Substitutions in a Minibinder Directed at a Receptor Tyrosine Kinase

The site on this receptor protein-tyrosine kinase posed a problem of mixed chemistry. Its helices presented aliphatic and aromatic side chains alongside serines and charged residues, so a binder had to cover nonpolar surface without leaving buried polar groups unpaired. All structures and changes in binding described here were computational predictions, unconfirmed by experiment.

The target sequence was: MDGGDLLSYLRDARADTVDKDTLLSTVDLLDMSLDISRGCAYLEKMHFVHRDLAARNCLVSVKENNKSMRIVKIGDFGLARDVYKSDYYRKKGEGLLPVRWMAPESLIDGIFTTRSDVWSFGVLLWEMFSLGQQPYQGYSNIEVLHYVRSGERMDSPDNCPDDMYVENSNLV

The starting minibinder, 63 residues forming two helices joined by a loop, was: MKEIIREILKINIYLIDVYEREAREDPYYSPDPNSPYSASNPPLRSAKRILEKLLKELEEAEQ

Structure prediction before any mutation:
């Protein structure tokens, strides 16, 4: 699809760009979030566990640069690992793990279910409304792993999904 | 247009509410809110807060 991955699409929309055609309104974000919510509901209905729900693994289709025809779909897992290597942490014997998107049970026990996908979906929505900021910015991958596994909130990192808000939303 | 936006917000909030209810009812999760196995989903809750805030702002703009 000619819109690329959702993460790059969101980052291109930040207010520090000079290309106003890439700006996203609150309506745009809500429309895209609905596409993703429906996609996640479909995966749950089919009992399919994705394991890597994140903006980098969603795809945007924008026919003729017409936002009214924009569609966002949950894409194939694993394809984004070569492009977004910093979003993954190599743990010996387990391969590359998207720790910032992983539910506590996945981090602790390696258990992935449709329920842990819902955790990742929450982080994905946070990415949407933050225009592609990195979850837990200011924390290393290992620090995020310890923070989420503890079940306690010891320190609130910058851009933590628990405390996010949308700074550039505008209702038309 | 505002009616369409309101419906999108309501649908997303509804889907999140369903996910949260299903997690609370799932015996896999611990009832202890401080357990790493609790049904708590802070990322999803934060997303819902944003949607609810947008819905409130939309309703206030329609005074």
């Amino acid at each position: 699809m000619d819109g690329g991955d959702l993460l790059s699409y969101l980052r291109d929309a930040r207010a520090d760009t000079v290309d106003k055609d890439t700006l996203l309104s609150t309506v745009d974000l809500l429309d895209m979030s609905l596409d993703i919510s429906r996609g996640c509901a479909y995966l749950e209905k089919m009992h399919f566990v994705h394991r890597d729900l994140a903006a980098r693994n969603c795809l945007v289709s924008v026919k003729e640069n017409n936002k009214s025809m924009r569609i966002v779909k949950i894409g194939d897992f694993g394809l984004a690992r070569d492009v977004y290597k910093s979003d993954y942490y190599r743990k010996k014997g387990e391969g590359l793990l998207p720790v910032r998107w992983m539910a506590p049970e996945s981090l602790i026990d390696g258990i992935f279910t449709t329920r842990s996908d819902v955790w990742s979906f929450g982080v994905l929505l946070w990415e949407m409304f933050s225009l592609g900021q990195q979850p837990y910015q200011g924390y290393s991958n290992i620090e995020v792993l310890h923070y989420v596994r503890s079940g306690e909130r010891m320190d609130s990192p910058d851009n933590c999904p628990d405390d996010m808000y949308v700074e550039n939303s505008n209702l038309v | 247009m505002k009616e369409i936006i309101r419906e999108i917000l309501k649908i997303n909030i509804y889907l999140i509410d369903v996910y949260e209810r299903e997690a609370r009812e799932d015996p896999y999760y611990s009832p202890d809110p401080n357990s790493p196995y609790s049904a708590s989903n802070p990322p999803l809750r934060s997303a819902k807060r944003i949607l609810e805030k947008l819905l409130k702002e939309l309703e206030e703009a329609e005074q």

Each design was made from, and compared with, the best design so far, termed the template. All substitutions were in the binder.

In simulations of the complex, the Glu25Lys + Ser46Thr variant was predicted to bind less favorably than the template. Glu25 had made no steady contact, whereas Ser46 had hydrogen-bonded to the backbone of target Pro161 and lain against target Asp162. Branched threonine may have fitted poorly there, but no reliable pose emerged to show this.

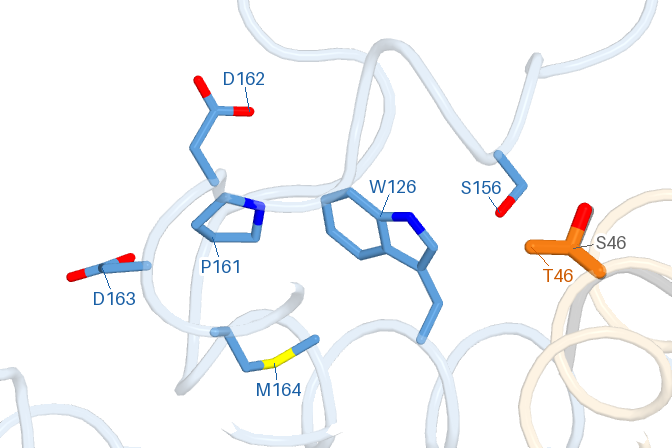
Ser46Thr near target Pro161 and Asp162, with the old side chain in gray, the new in orange and target residues in blue. Here and below, any dashes link polar atoms that lie close in one sampled model; the description keeps to bonds found in a majority of the models.

Carrying Lys2Trp + Asn41Leu, the binder was predicted to bind worse than the template. Lys2 had lacked a stable partner, while Asn41 in the loop had rested on target Trp119. The variant could not be placed with confidence, leaving the cause open.

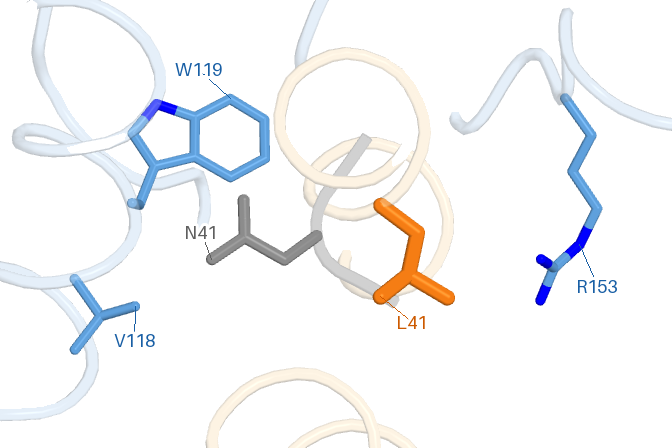
Asn41Leu near target Val118, Trp119 and Arg153.

Variant Ile8Leu + Ile11Glu + Arg45Gly + Leu54Met was modelled as a greatly improved binder. Position 8 kept target Leu30 and exchanged target Leu34 for Val27, while Glu11 retained target Leu34 and added a salt bridge to target Arg38. Position 54 moved from target Thr26 to Met164, and position 45 remained unengaged. As the binder shifted, Asn12 traded its hydrogen bond to target Ser37 for bonds to target Ser33 and the Leu30 backbone, and Asp26 lost its salt bridge to target Arg115. The first helix may have seated better, although no substitution could be credited alone. This design became the template.

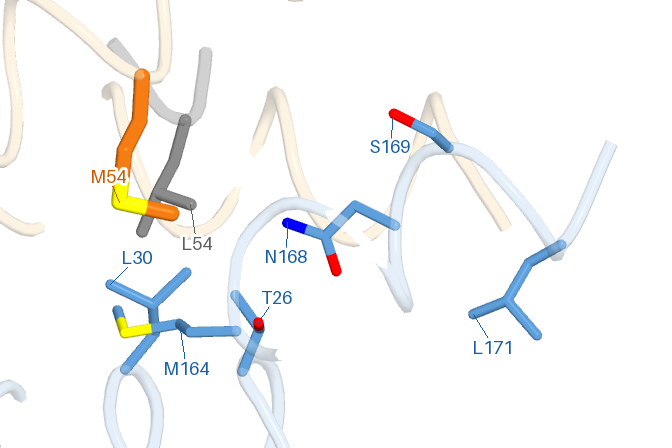
Leu54Met near target Thr26, Leu30 and Met164.

The Tyr28Trp + Pro43Ala + Leu44Tyr + Arg49Phe variant was computed to bind far less favorably than the template. Tyr28 and Arg49 had touched target His47 and Arg153, respectively, while Pro43 and Leu44 had covered the surface around target Trp119, Phe121 and Gly122. No dependable pose was found, but shrinking one residue of this pair and enlarging the other plausibly spoiled a close fit.

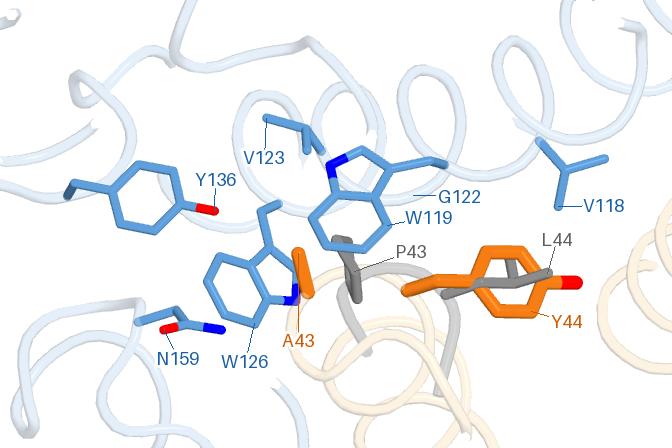
Pro43Ala + Leu44Tyr near target Trp119, Gly122 and Val123.

With Ile16Glu + Glu20Gly + Pro42Ala + Arg49His, the binder was expected to bind much worse than the template. Position 16 lost target Phe121 and Leu125, positions 20 and 49 lost target Val118 and Arg153, respectively, and Ala42 only grazed target Trp119 and Arg153. Placing a carboxylate where isoleucine had met nonpolar surface probably contributed.

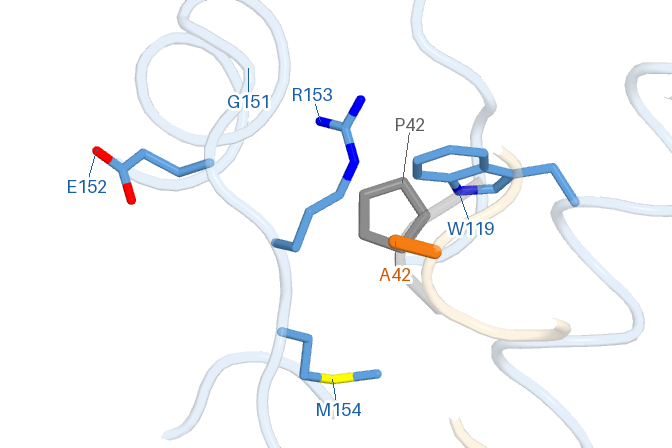
Pro42Ala near target Trp119 and Arg153.

Variant Leu44Ala + Ile50Thr was modelled as a severely compromised binder. Ala44 kept target Phe121 but no longer reached target Gly122, and Thr50 left target Phe129, merely brushing target Cys160. Both substitutions removed hydrocarbon from the second helix, which likely loosened its packing.

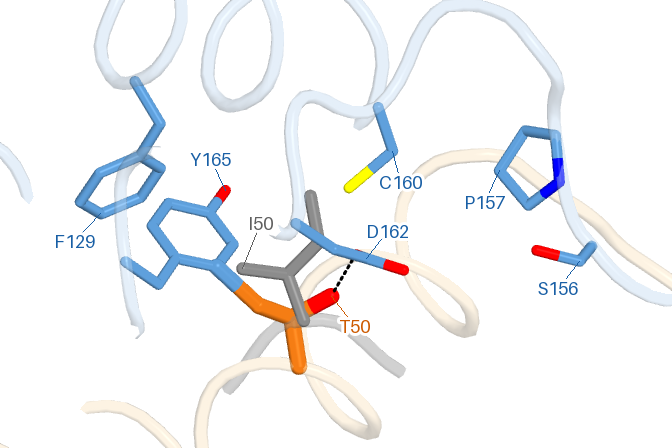
Ile50Thr near target Phe129 and Cys160.

In the simulated complex, the Leu15Ile + Pro36Ile variant was predicted to bind more favorably than the template. Position 15 stayed against target Ser37, whereas Ile36 reached target Pro104, Glu105 and Ile108, where the template's proline had made no steady contact. The pose shifted, restoring the salt bridge from Asp26 to target Arg115 and bringing Tyr28 against that arginine. Added loop packing offered a plausible explanation, though the substitutions were not separated. Both were carried forward in the new template.

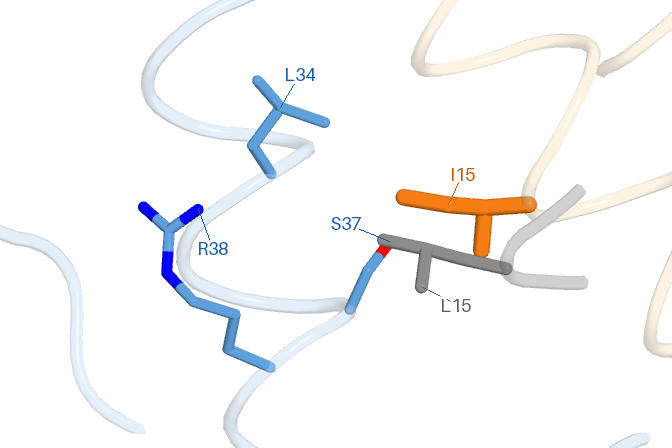
Leu15Ile near target Leu34, Ser37 and Arg38.

Carrying Leu44Ala + Ser46Gln, the binder was predicted to bind worse than this template. Ala44 again lost target Gly122, while position 46 made only glancing contact before and after. The loop's salt bridge to target Arg115 also broke as the binder moved, suggesting that the disturbance spread beyond the substituted sites.

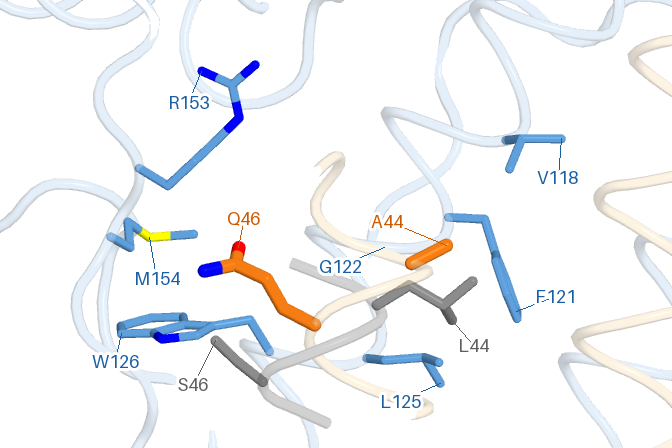
Leu44Ala + Ser46Gln near target Phe121, Gly122, Trp126 and Met154.

Variant Lys2Leu + Lys53Arg was computed to be a much poorer binder. Neither position held a steady target contact in either design, and Glu11 even regained a salt bridge to target Arg38 that the template lacked. The contacts did not explain this result.

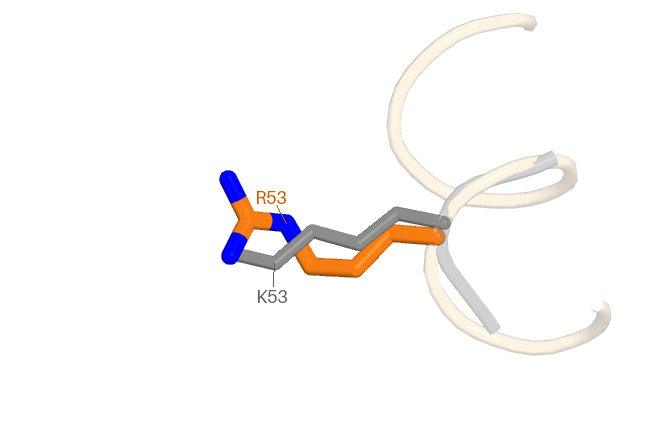
Lys53Arg, with the old binder laid onto the new pose and no target residue close enough to draw.

In simulations, the Leu8Phe + Glu11Val + Asp26Trp + Pro43Asn variant was predicted to bind far less favorably than the template. Leu8 and Glu11 had together covered target Val27, Leu30 and Leu34, Asp26 had paired with target Arg115, and Pro43 had lain on target Trp119, Gly122 and Val123. Removing the loop's carboxylate and putting an amide on nonpolar surface may both have been costly, though no trustworthy pose was obtained.

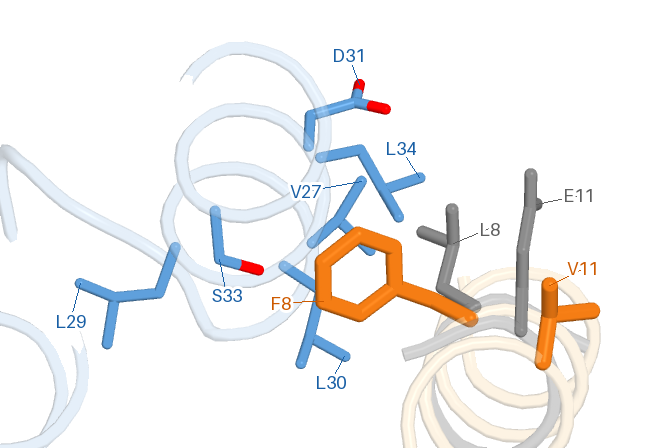
Leu8Phe + Glu11Val near target Val27, Leu30 and Leu34, with the variant laid onto the template's pose.

With Leu8Ile + Ile50Leu, the binder was expected to bind much worse than the template. Leu50 preserved the contact with target Phe129, but Ile8 returned from target Val27 to Leu34. Asn12 likewise reverted to target Ser37, losing its bond to the target Leu30 backbone. Since both substitutions exchanged isomers, side-chain shape appeared to matter beyond hydrophobicity.

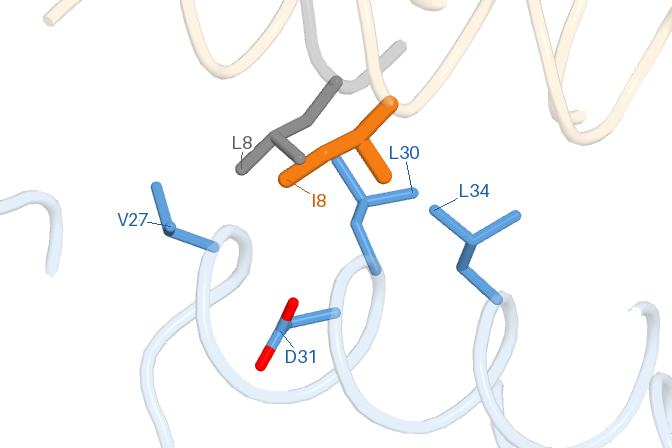
Leu8Ile near target Val27, Leu30 and Leu34.

Variant Leu8Asn + Pro33Leu + Asn41Thr + Arg49Gln was modelled as a greatly weakened binder. Asn8 left target Val27 and Leu30 for target Leu34 and a hydrogen bond to target Asp31. Leu33 reached target Glu105, Thr41 lost target Trp119, and position 49 stayed free. The new contacts apparently could not offset the lost packing and a broken salt bridge to target Arg115.

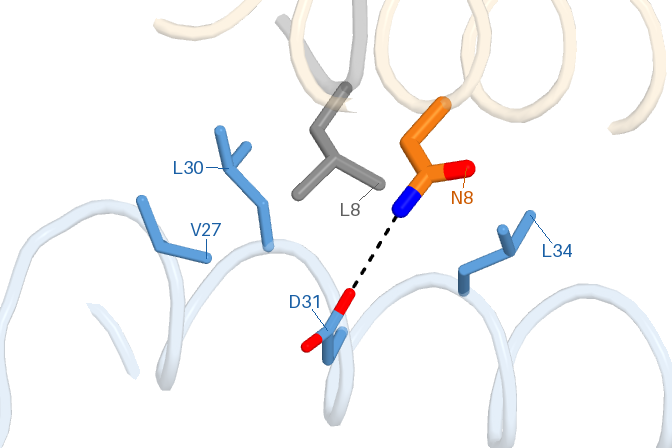
Leu8Asn near target Val27, Leu30, Asp31 and Leu34.

The Leu44Ala + Lys53Arg variant was computed to bind far less favorably than the template. Ala44 lost target Phe121 and only skimmed target Gly122, while Arg53 made a marginal contact with target Asp158. Alanine again seemed too small, although Lys53Arg had also appeared in an earlier large decline and might have shared responsibility.

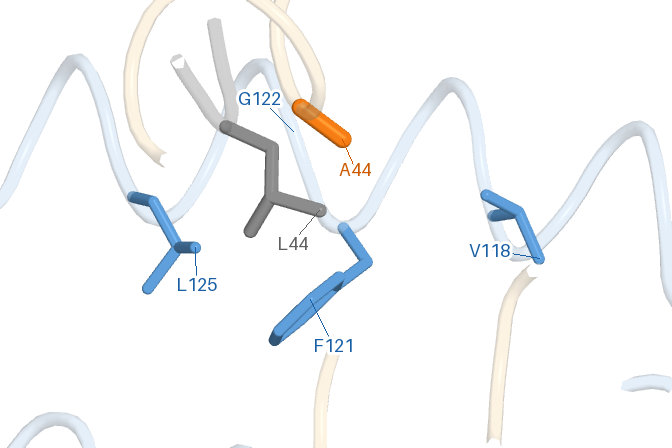
Leu44Ala near target Phe121, Gly122 and Leu125.

Carrying Tyr19Trp + Ala47Leu, the binder was predicted to bind much worse than the template. Tyr19 had rested on target Val118 and Phe121, and Ala47 on target Leu125 and Phe129. Enlarging both may have crowded this target helix, but the variant's placement was too uncertain to tell.

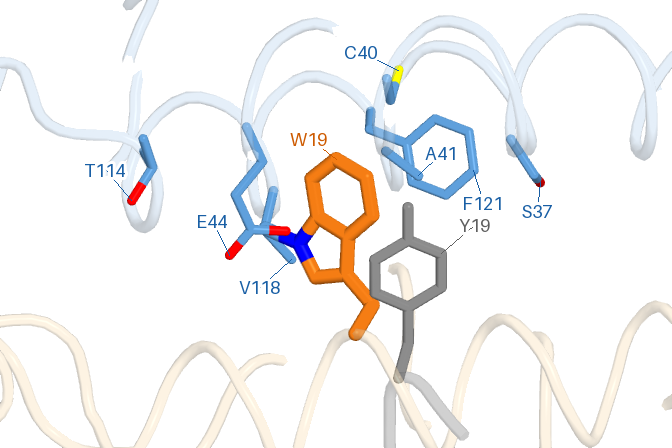
Tyr19Trp near target Glu44, Val118 and Phe121.

Variant Leu9Lys + Pro42Leu was expected to be a severely compromised binder. Leu9 had contacted target Leu30, and Pro42 target Trp119. No reliable pose resulted; a charge facing nonpolar surface and the loss of a rigid proline at the start of the second helix were both possible causes.

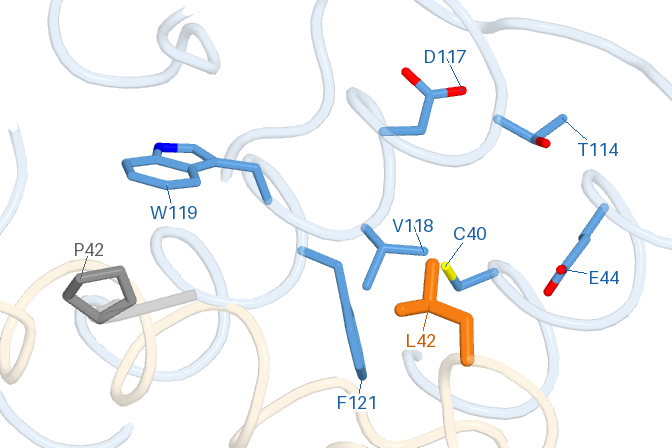
Pro42Leu near target Val118, Trp119 and Phe121, with the variant laid onto the template's pose.

In simulations, the Ile15His + Pro33Glu + Ser46Gly + Arg49Glu variant was predicted to bind far less favorably than the template. His15 only brushed target Leu34, Ser37 and Arg38, whereas isoleucine had sat against that serine. The other positions went from little or no contact to nothing steady. Looser packing at position 15 may have contributed, as may glycine's tendency to destabilize helices.

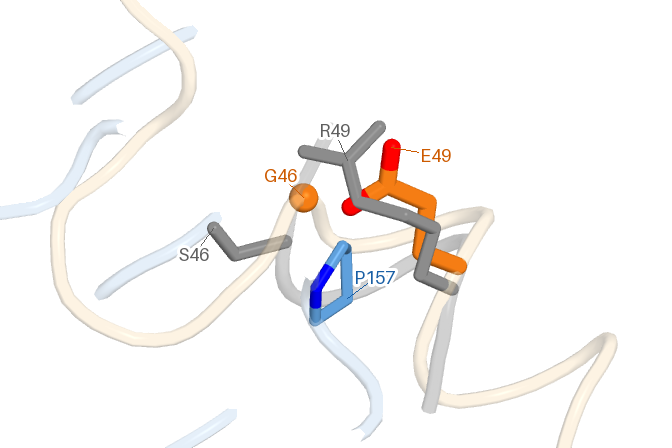
Arg49Glu + Ser46Gly near target Pro157, with the old binder laid onto the new pose.

With Asn12Phe + Tyr19Ile + Tyr37Asn + Ala47Phe, the binder was computed to bind much worse than the template. Phe12 and Ile19 spread over more of the target, and Phe47 retained target Leu125 and Phe129. However, position 12 lost its hydrogen bonds to target Ser33 and the Leu30 backbone, and position 37 its bond to target Asp109. Broader nonpolar contact seemingly could not replace these polar pairings.

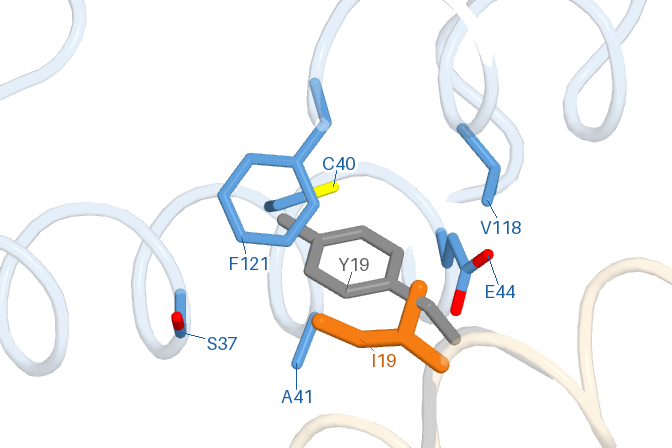
Tyr19Ile near target Cys40, Ala41, Val118 and Phe121, with the old binder laid onto the new pose.

Variant Tyr19Ser + Tyr37Gln + Leu44Ala + Ala47Val was modelled as a far poorer binder. Tyr19 and Leu44 had both covered target Phe121, Tyr37 had hydrogen-bonded to target Asp109, and Ala47 had met target Leu125 and Phe129. Trimming the large side chains probably removed too much interface, though the pose remained unresolved.

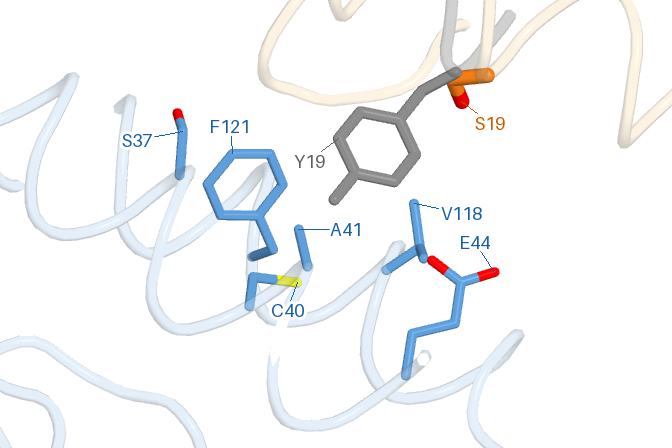
Tyr19Ser near target Val118 and Phe121, with the variant laid onto the template's pose.

The Glu11Lys + Asn12His + Ser46Leu + Leu51Ala variant was predicted to bind far less favorably than the template. Glu11 had lain on target Leu34 beside the hydrogen-bonding Asn12, Ser46 had grazed target Trp126, and Leu51 had covered target Phe129. Without a dependable pose, disrupted hydrogen bonds, lost packing and repulsion between Lys11 and target Arg38 remained conjectures.

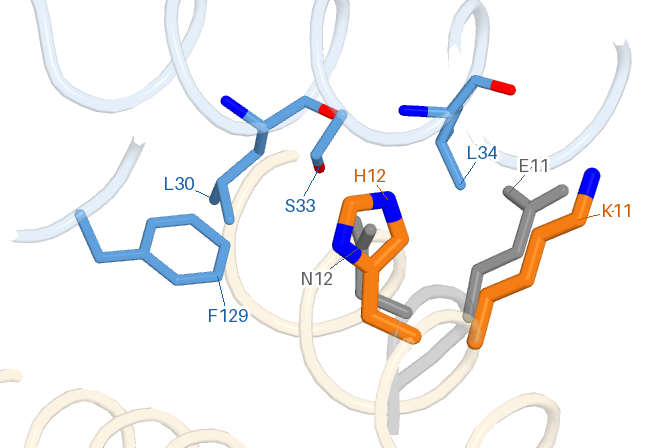
Asn12His + Glu11Lys near target Leu30, Ser33 and Leu34, with the variant laid onto the template's pose.

The best design overall carried Ile8Leu + Ile11Glu + Leu15Ile + Pro36Ile + Arg45Gly + Leu54Met. It was predicted to bind far better than the starting minibinder, with a confidently modelled interface.

Its sequence was: MKEIIRELLKENIYIIDVYEREAREDPYYSPDPNSIYSASNPPLGSAKRILEKMLKELEEAEQ

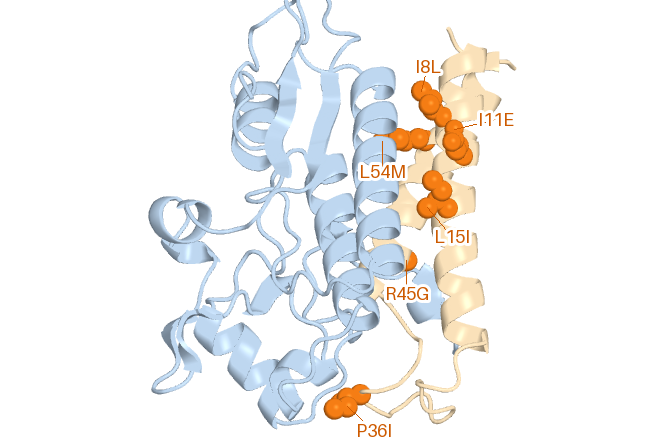
The final complex, with the target pale blue, the binder pale orange and side chains differing from the start as orange spheres.

Because substitutions always came in groups, preferences at single positions remained inferences. Along the first helix, the predictions favored aliphatic residues at positions 5, 8 and 9 over target Val27 and Leu30, with leucine at 8, followed by Asn12 hydrogen-bonded to target Ser33 and the Leu30 backbone. Ile15 and Ile16 covered target Ser37 and Leu125, respectively, and Tyr19 covered target Val118 and Phe121. In the loop, the favored arrangement paired Asp26 with target Arg115, placed Ile36 on target Pro104 and Ile108, and bonded Tyr37 to target Asp109.

On the second helix, the predictions favored prolines at 42 and 43 against target Trp119, leucine at 44 over target Phe121 and Gly122, and a small Ala47 with the larger Ile50 and Leu51 around target Phe129. They disfavored designs that shortened these nonpolar side chains, put charges at positions 9 or 16, added bulk at 19, 44 or 47, or exchanged hydrogen bonds for hydrophobic surface.